Target, a PH domain-containing protein from Chitinophaga: MRKEKKPHVILKIFNRNGGEGEFTKIITEENQSSYTAQLKGLPEEEKGLIIYKKDENNWFLITKSRVRFASEGIGYELFLEDVDSVGYCRESFEAYSTKFRLSDKNGHDYIVHFDKKDDFITMTQTIYFWNQR

Starting design, an 87-residue minibinder: LKIKYYKVGALPTLDPKKVKVNVMFYLENGDQISVDVIYEGDKPLKMSLYGTESDPVTSKEQLELVKKNEKMIHKAGREKIKEVLSQ

Here is the predicted structure of the unmutated complex.
């Protein structure tokens, strides 16, 4: 069983790497109603922590135990235990790239784009830490 | 304190001339120490430690452990940067 990072540590890393951006927010009591669809069905003990949301077809949610996301309108959910790797490629180091990859333990790859380089840096460094074991 | 193992990653930063290296130390006592180093080329510009801290005495021990391994951190970091950028 992989060790989950504590929510407050995940938020600390997020803030250290730039924090909230145009599309990327920490989920609070005040703003959670904007993310009802993304938060639906989470158990009470598993709060939504951080969300990137450009629109209903392009978003990425982090909780302590899983990620949920939609790319071009197709929704996915990966529990931490099912993620094999997350990664940057060479082009991720270019100024205009926002491409990030997740791979699950069944060999499926998920390509995610985070509009705005700021949102990309903050989100992907947080996902990298979240998955690190 | 003893290091059980460590992992190294290279991560982009907002500045395309700079690369972050993360070294995560996994200690035999279950603690984890995360070390970030910002590089421009092969020059280290900034080193930051974070992770769960215990009391000040234990934190001082963790700082000393990282200082003791600073040469290895930079060697591993520079190697990882070359690996990623040469892909």
């Amino acid at each position: 069983m992989r060790k989950e990072k504590k929510p407050h540590v995940i938020l600390k890393i997020f803030n250290r790497n730039g924090g909230e951006g145009e599309f990327t927010k920490i989920i609070t009591e005040e703003n959670q109603s904007s993310y009802t669809a993304q938060l639906k069905g989470l158990p009470e003990e598993e709060k939504g922590l951080i969300i990137y949301k450009k629109d209903e077809n392009n978003w990425f949610l982090i909780t302590k135990s899983r990620v949920r996301f939609a790319s071009e309108g197709i929704g996915y959910e990966l529990f931490l235990e099912d993620v094999d790797s997350v990664g940057y490629c060479r082009e991720s180091f270019e100024a205009y790239s926002t491409k990030f990859r997740l791979s699950d333990k069944n060999g499926h790859d998920y390509i995610v784009h985070f509009d705005k380089k700021d949102d990309f840096i903050t989100m992907t460094q947080t996902i990298y830490f979240w998955n690190q074991r | 304190l003893k290091i059980k193992y460590y992992k190294v990653g290279a991560l982009p930063t907002l500045d395309p001339k700079k690369v972050k290296v993360n070294v995560m130390f996994y200690l035999e006592n279950g603690d984890q120490i995360s070390v970030d180093v910002i590089y421009e080329g092969d020059k280290p510009l900034k080193m930051s430690l974070y992770g769960t801290e215990s009391d000040p005495v234990t934190s001082k021990e963790q700082l000393e452990l990282v200082k003791k391994n600073e040469k290895m951190i930079h060697k591993a970091g520079r190697e990882k940067i070359k690996e990623v950028l040469s892909q």

Structures and effects on binding alike were computed estimates, not measurements.

The binder began against a mostly helical face of the target. On its first strand, A10 rested against target F93, L11 against target Y88, Q125 and Y128, and P12 among target Y88, S92, F93 and I121, with a backbone hydrogen bond to Q125. Binder L14, in the following loop, met target K117 and D118. From the second strand, K20, N22 and Y26 hydrogen-bonded to target N17 and Q125, Q132, and the R133 backbone, respectively. Binder V19, V84 and L85 also gathered around target F93, while binder Y50 touched target I13.

## Variant 1: P12L

If tested, P12L would be expected to come out far behind the running best, the starting design. Proline had nestled among target Y88, S92, F93 and I121; with leucine, the binder could not be placed reliably. Leucine is also hydrophobic, so proline's shape or backbone constraint may have mattered.

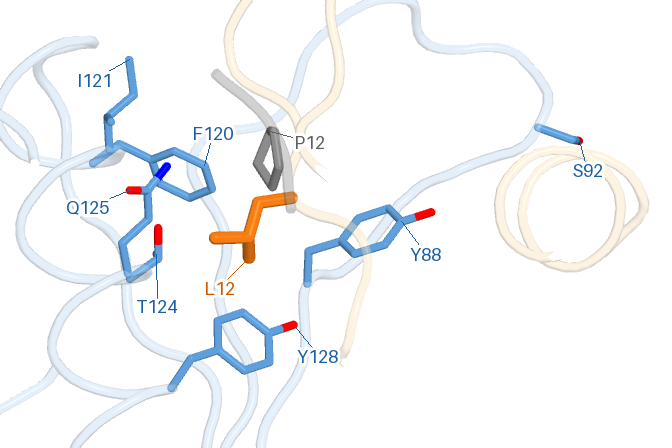
Binder P12L near target Y88, S92, F120, I121 and Q125, with the old side chain gray, the new one orange and target residues blue. In every panel, a dashed line is a polar contact in that particular model; the text counts only contacts that most of the models share.

## Variant 2: A10P

In the A10P variant, predicted recognition of the target was far poorer than in the running best. Alanine had leaned on target F93, and proline left the complex without a dependable arrangement. Lacking a backbone NH, proline may have disturbed the first strand.

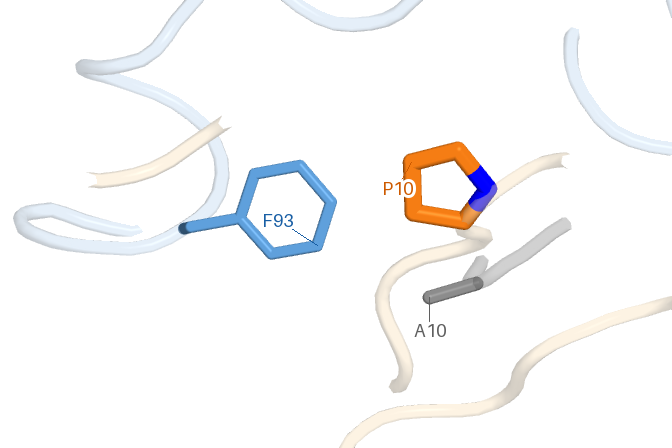
Binder A10P beside target F93.

## Variant 3: P16Y

The P16Y variant's predicted affinity was roughly maintained. This loop proline had only grazed target F93, and tyrosine found no lasting partner. The binder also sat differently, which clouded the comparison. The mutation was not kept.

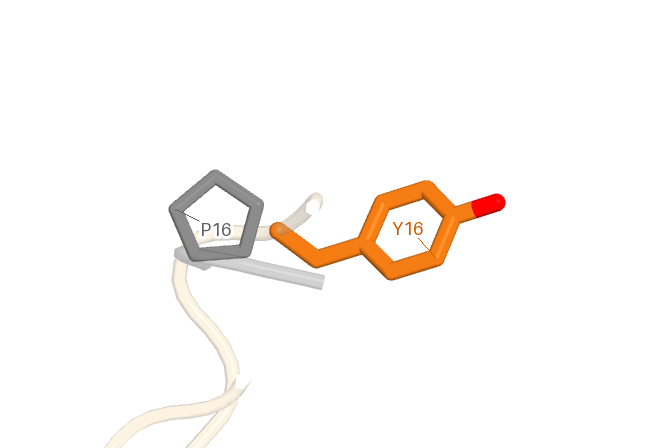
Binder P16Y, with the old binder overlaid on the new pose and no target residue close enough to draw.

## Variant 4: P12W

For P12W, computed affinity was far lower than for the running best. Proline's fit among target Y88, S92, F93 and I121 gave way to an uncertain binding mode. The bulky indole apparently could not substitute for the small, rigid ring.

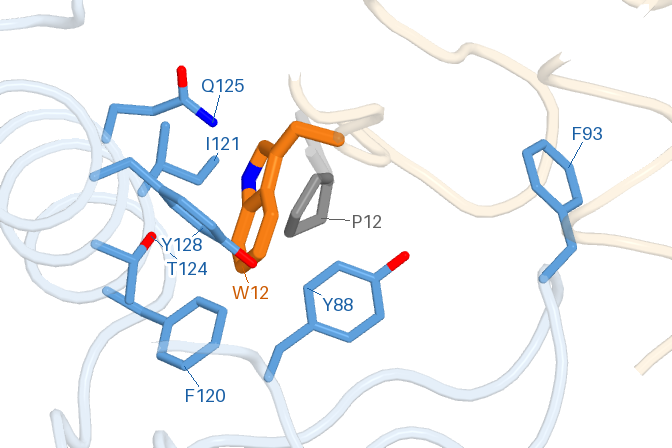
Binder P12W among target Y88, F93, F120, I121 and Y128.

## Variant 5: P12A

The P12A complex was modelled as far less tight than that of the running best. Again, no reliable placement emerged. Since a smaller side chain also fared badly, crowding alone seemed an unlikely explanation at this position.

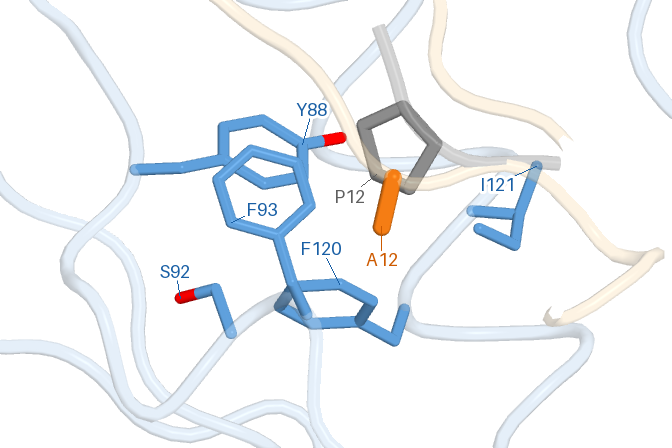
Binder P12A near target Y88, S92, F93, F120 and I121.

## Variant 6: Q32D

Q32D was flagged for a predicted affinity gain and became the running best. Glutamine, on the third strand, had brushed target K5; aspartate held no consistent contact. Elsewhere, binder K7 came close to the likewise positive target R133. A negative charge might suit the neighbourhood of K5, but the contacts did not explain the gain.

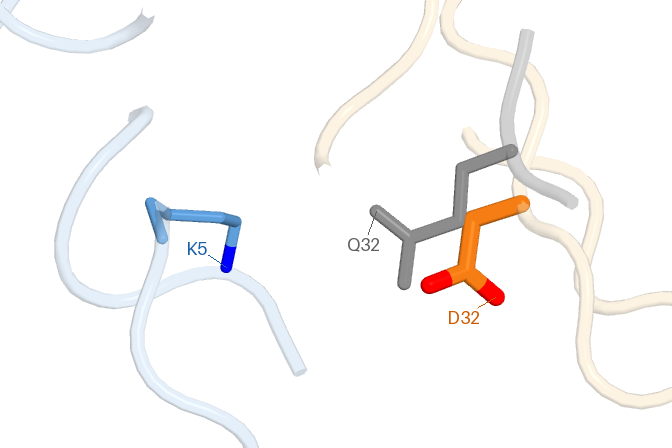
Binder Q32D near target K5.

## Variant 7: T13G

In a test, T13G would be expected to fall far behind the running best. The loop threonine had lightly touched target K117, I121 and Q125. With glycine, the binder adopted another pose, and this position skimmed target I74, G75 and Y76 instead. Extra flexibility beside binder P12 may have unsettled that segment.

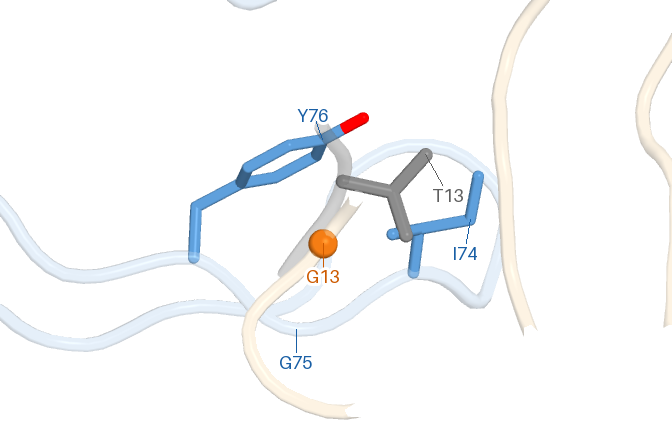
Binder T13G near target I74, G75 and Y76, with the old binder overlaid on the new pose.

## Variant 8: S54A

With S54A, predicted recognition was about equal to that of the running best. Serine and alanine, on the fifth strand, both just reached target V9, so the hydroxyl seemed to add little. Serine stayed.

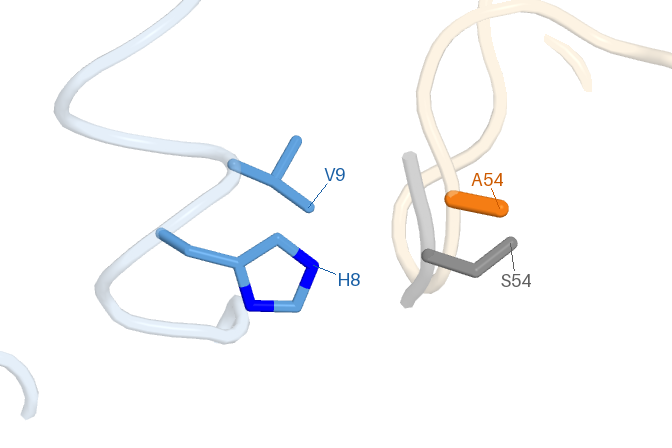
Binder S54A near target H8 and V9.

## Variant 9: D55E

The D55E variant's predicted affinity increased, and it became the running best, with Q32D retained. Aspartate, on the fifth strand, had lain against target K12, whereas the longer glutamate had no stable partner. The benefit probably came indirectly. Binder K7 exchanged its like-charge approach to target R133 for a hydrogen bond to that residue's backbone, binder P12 reached target F120, and binder P16 met target A95. Meanwhile, binder A10 and Y50 lost their packing against target F93 and I13, respectively.

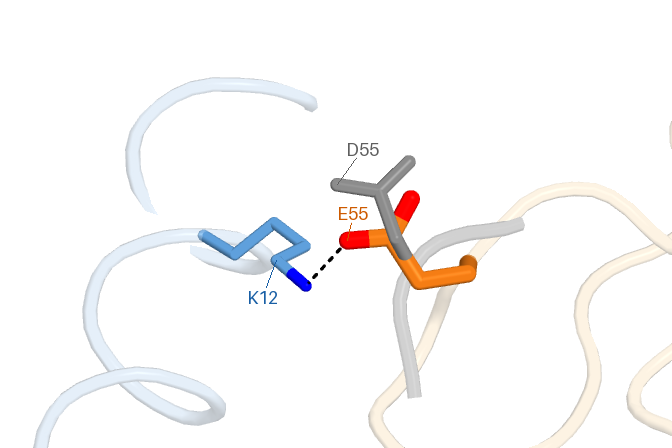
Binder D55E near target K12, with the old binder overlaid on the new pose.

## Variant 10: L11F

For L11F, computed affinity was similar to that of the running best. Phenylalanine kept leucine's contacts with target Y88, Q125 and Y128. Binder Q87 picked up target Y88, C89 and R90, but binder P12 lost its hydrogen bond to target Q125, and binder N22 and M24 let go of target Q132. These changes may have cancelled out. Leucine stayed.

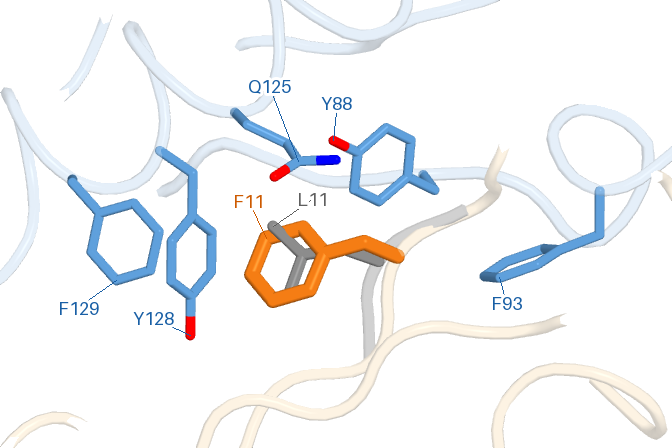
Binder L11F among target Y88, F93, Q125, Y128 and F129.

## Variant 11: Y5F

The Y5F complex was predicted to be about as tight as that of the running best. The first-strand tyrosine had grazed target R133, while phenylalanine made no persistent contact. Binder K7's hydrogen bond to the R133 backbone also disappeared, suggesting it was dispensable. The mutation was not kept.

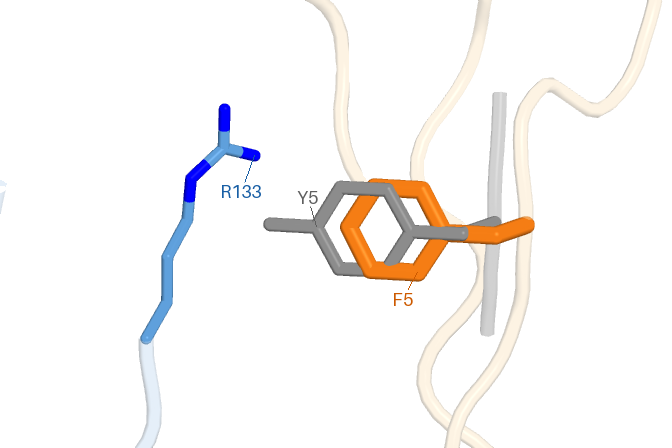
Binder Y5F near target R133.

## Variant 12: S54A

S54A, now in the design carrying D55E, was flagged as making little predicted difference to affinity. Here serine lay against target K12 and hydrogen-bonded to target R16. Alanine kept only the K12 contact, so the hydrogen bond seemed to contribute little. Serine stayed.

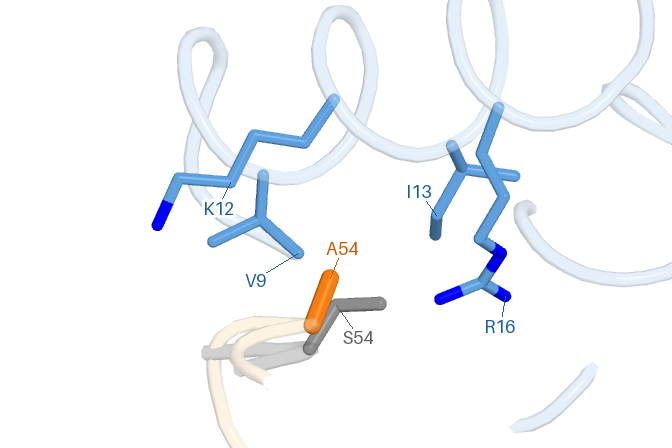
Binder S54A near target V9, K12, I13 and R16.

## Variant 13: L14F

If tested, L14F would be expected to come out about level with the running best. Leucine had rested on target K117, D118 and I121; phenylalanine left K117 and added target N17 and G18. Binder V84 gained target C89, while binder K7 lost its bond to target R133. The loop seemed to accommodate either hydrophobic side chain, and leucine was retained.

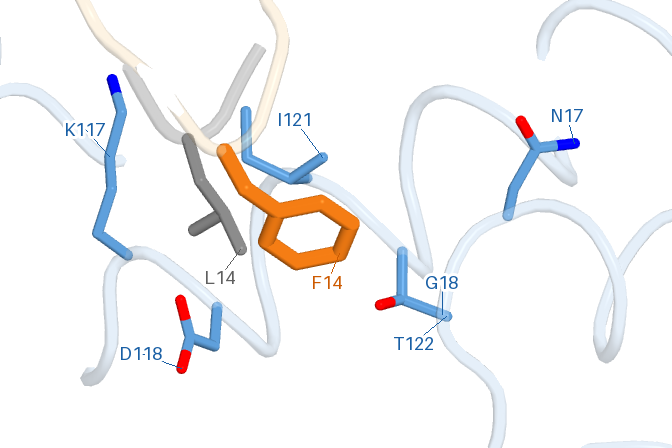
Binder L14F near target N17, G18, K117, D118 and I121.

## Variant 14: V8I

In the V8I variant, predicted recognition roughly matched that of the running best. Both side chains suit a strand and only brushed target Y128, so the extra carbon presumably had little to grip. Valine stayed.

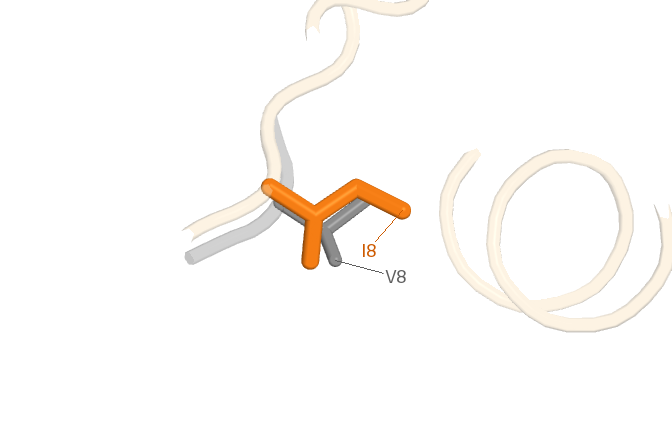
Binder V8I, with no target residue close enough to draw.

## Variant 15: A10G

The A10G variant's predicted affinity decreased sharply. Alanine had been only lightly touching target Y88 and F93, and glycine kept just the Y88 contact. Binder N22 gained a hydrogen bond to target Y128, but binder K7, L11 and P12 lost their contacts with target R133, Y88 and S92, respectively. Taken with A10P, this suggested that alanine supported the strand's conformation.

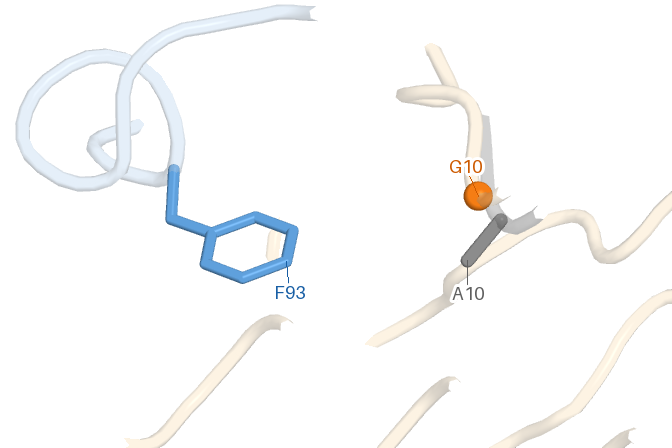
Binder A10G beside target F93.

## Variant 16: P12L

For P12L, now alongside Q32D and D55E, computed affinity was lower than for the running best. Leucine kept proline's contacts with target Y88, S92, F93, F120 and Q125, traded I121 for Y96, and added a backbone hydrogen bond to Y88. Binder T13 and P16 also reached target Y96, but binder K7, P16 and K20 lost their bond or packing with target R133, A95 and Q125, respectively. Leucine could be seated this time, yet proline probably held the surrounding segment in better register.

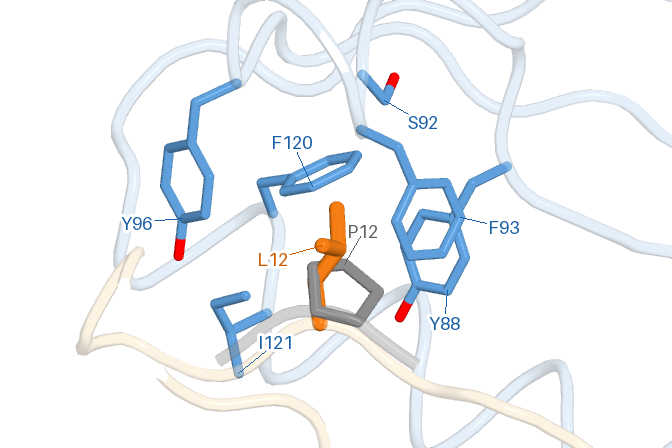
Binder P12L among target Y88, S92, F93, Y96, F120 and I121.

## The final design

The best design overall carried Q32D and D55E: LKIKYYKVGALPTLDPKKVKVNVMFYLENGDDISVDVIYEGDKPLKMSLYGTESEPVTSKEQLELVKKNEKMIHKAGREKIKEVLSQ

It was predicted to bind far better than the start, with a confidently modelled interface. Beyond the central contacts, the backbone of binder G9 hydrogen-bonded to target Y128. Binder E53 formed a salt bridge with target K6 and also engaged target H8, V9 and K12.

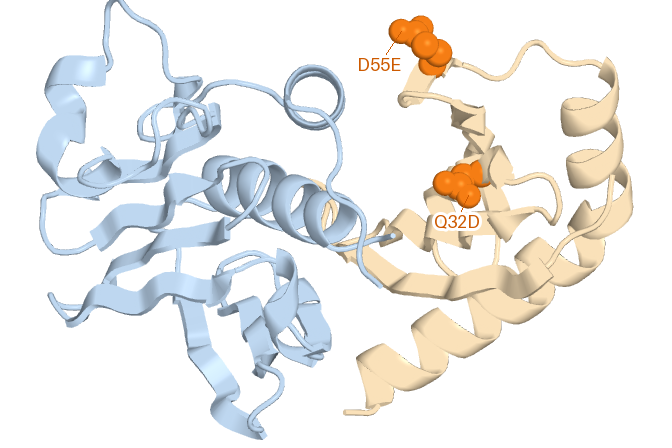
The final complex, with the target pale blue, the binder pale orange and side chains that differ from the start as orange spheres.

## What this target wants

The predictions favored a well-shaped hydrophobic segment against target Y88, F93, F120, I121 and Y128. That meant proline at binder position 12, leucine or phenylalanine at 11 and 14, and alanine at 10 and threonine at 13 as likely structural supports. Binder V19, V84 and L85 around target F93, and the hydrogen bonds of binder K20, N22 and Y26, completed the modelled interface, though none of these residues was mutated.

At the edges, the predictions favored aspartate at binder 32 and glutamate at 55, although neither held a lasting target contact. Conservative swaps at binder 5, 8 and 54 made little difference. The changes to avoid were replacing binder P12, putting proline or glycine at 10, and putting glycine at 13.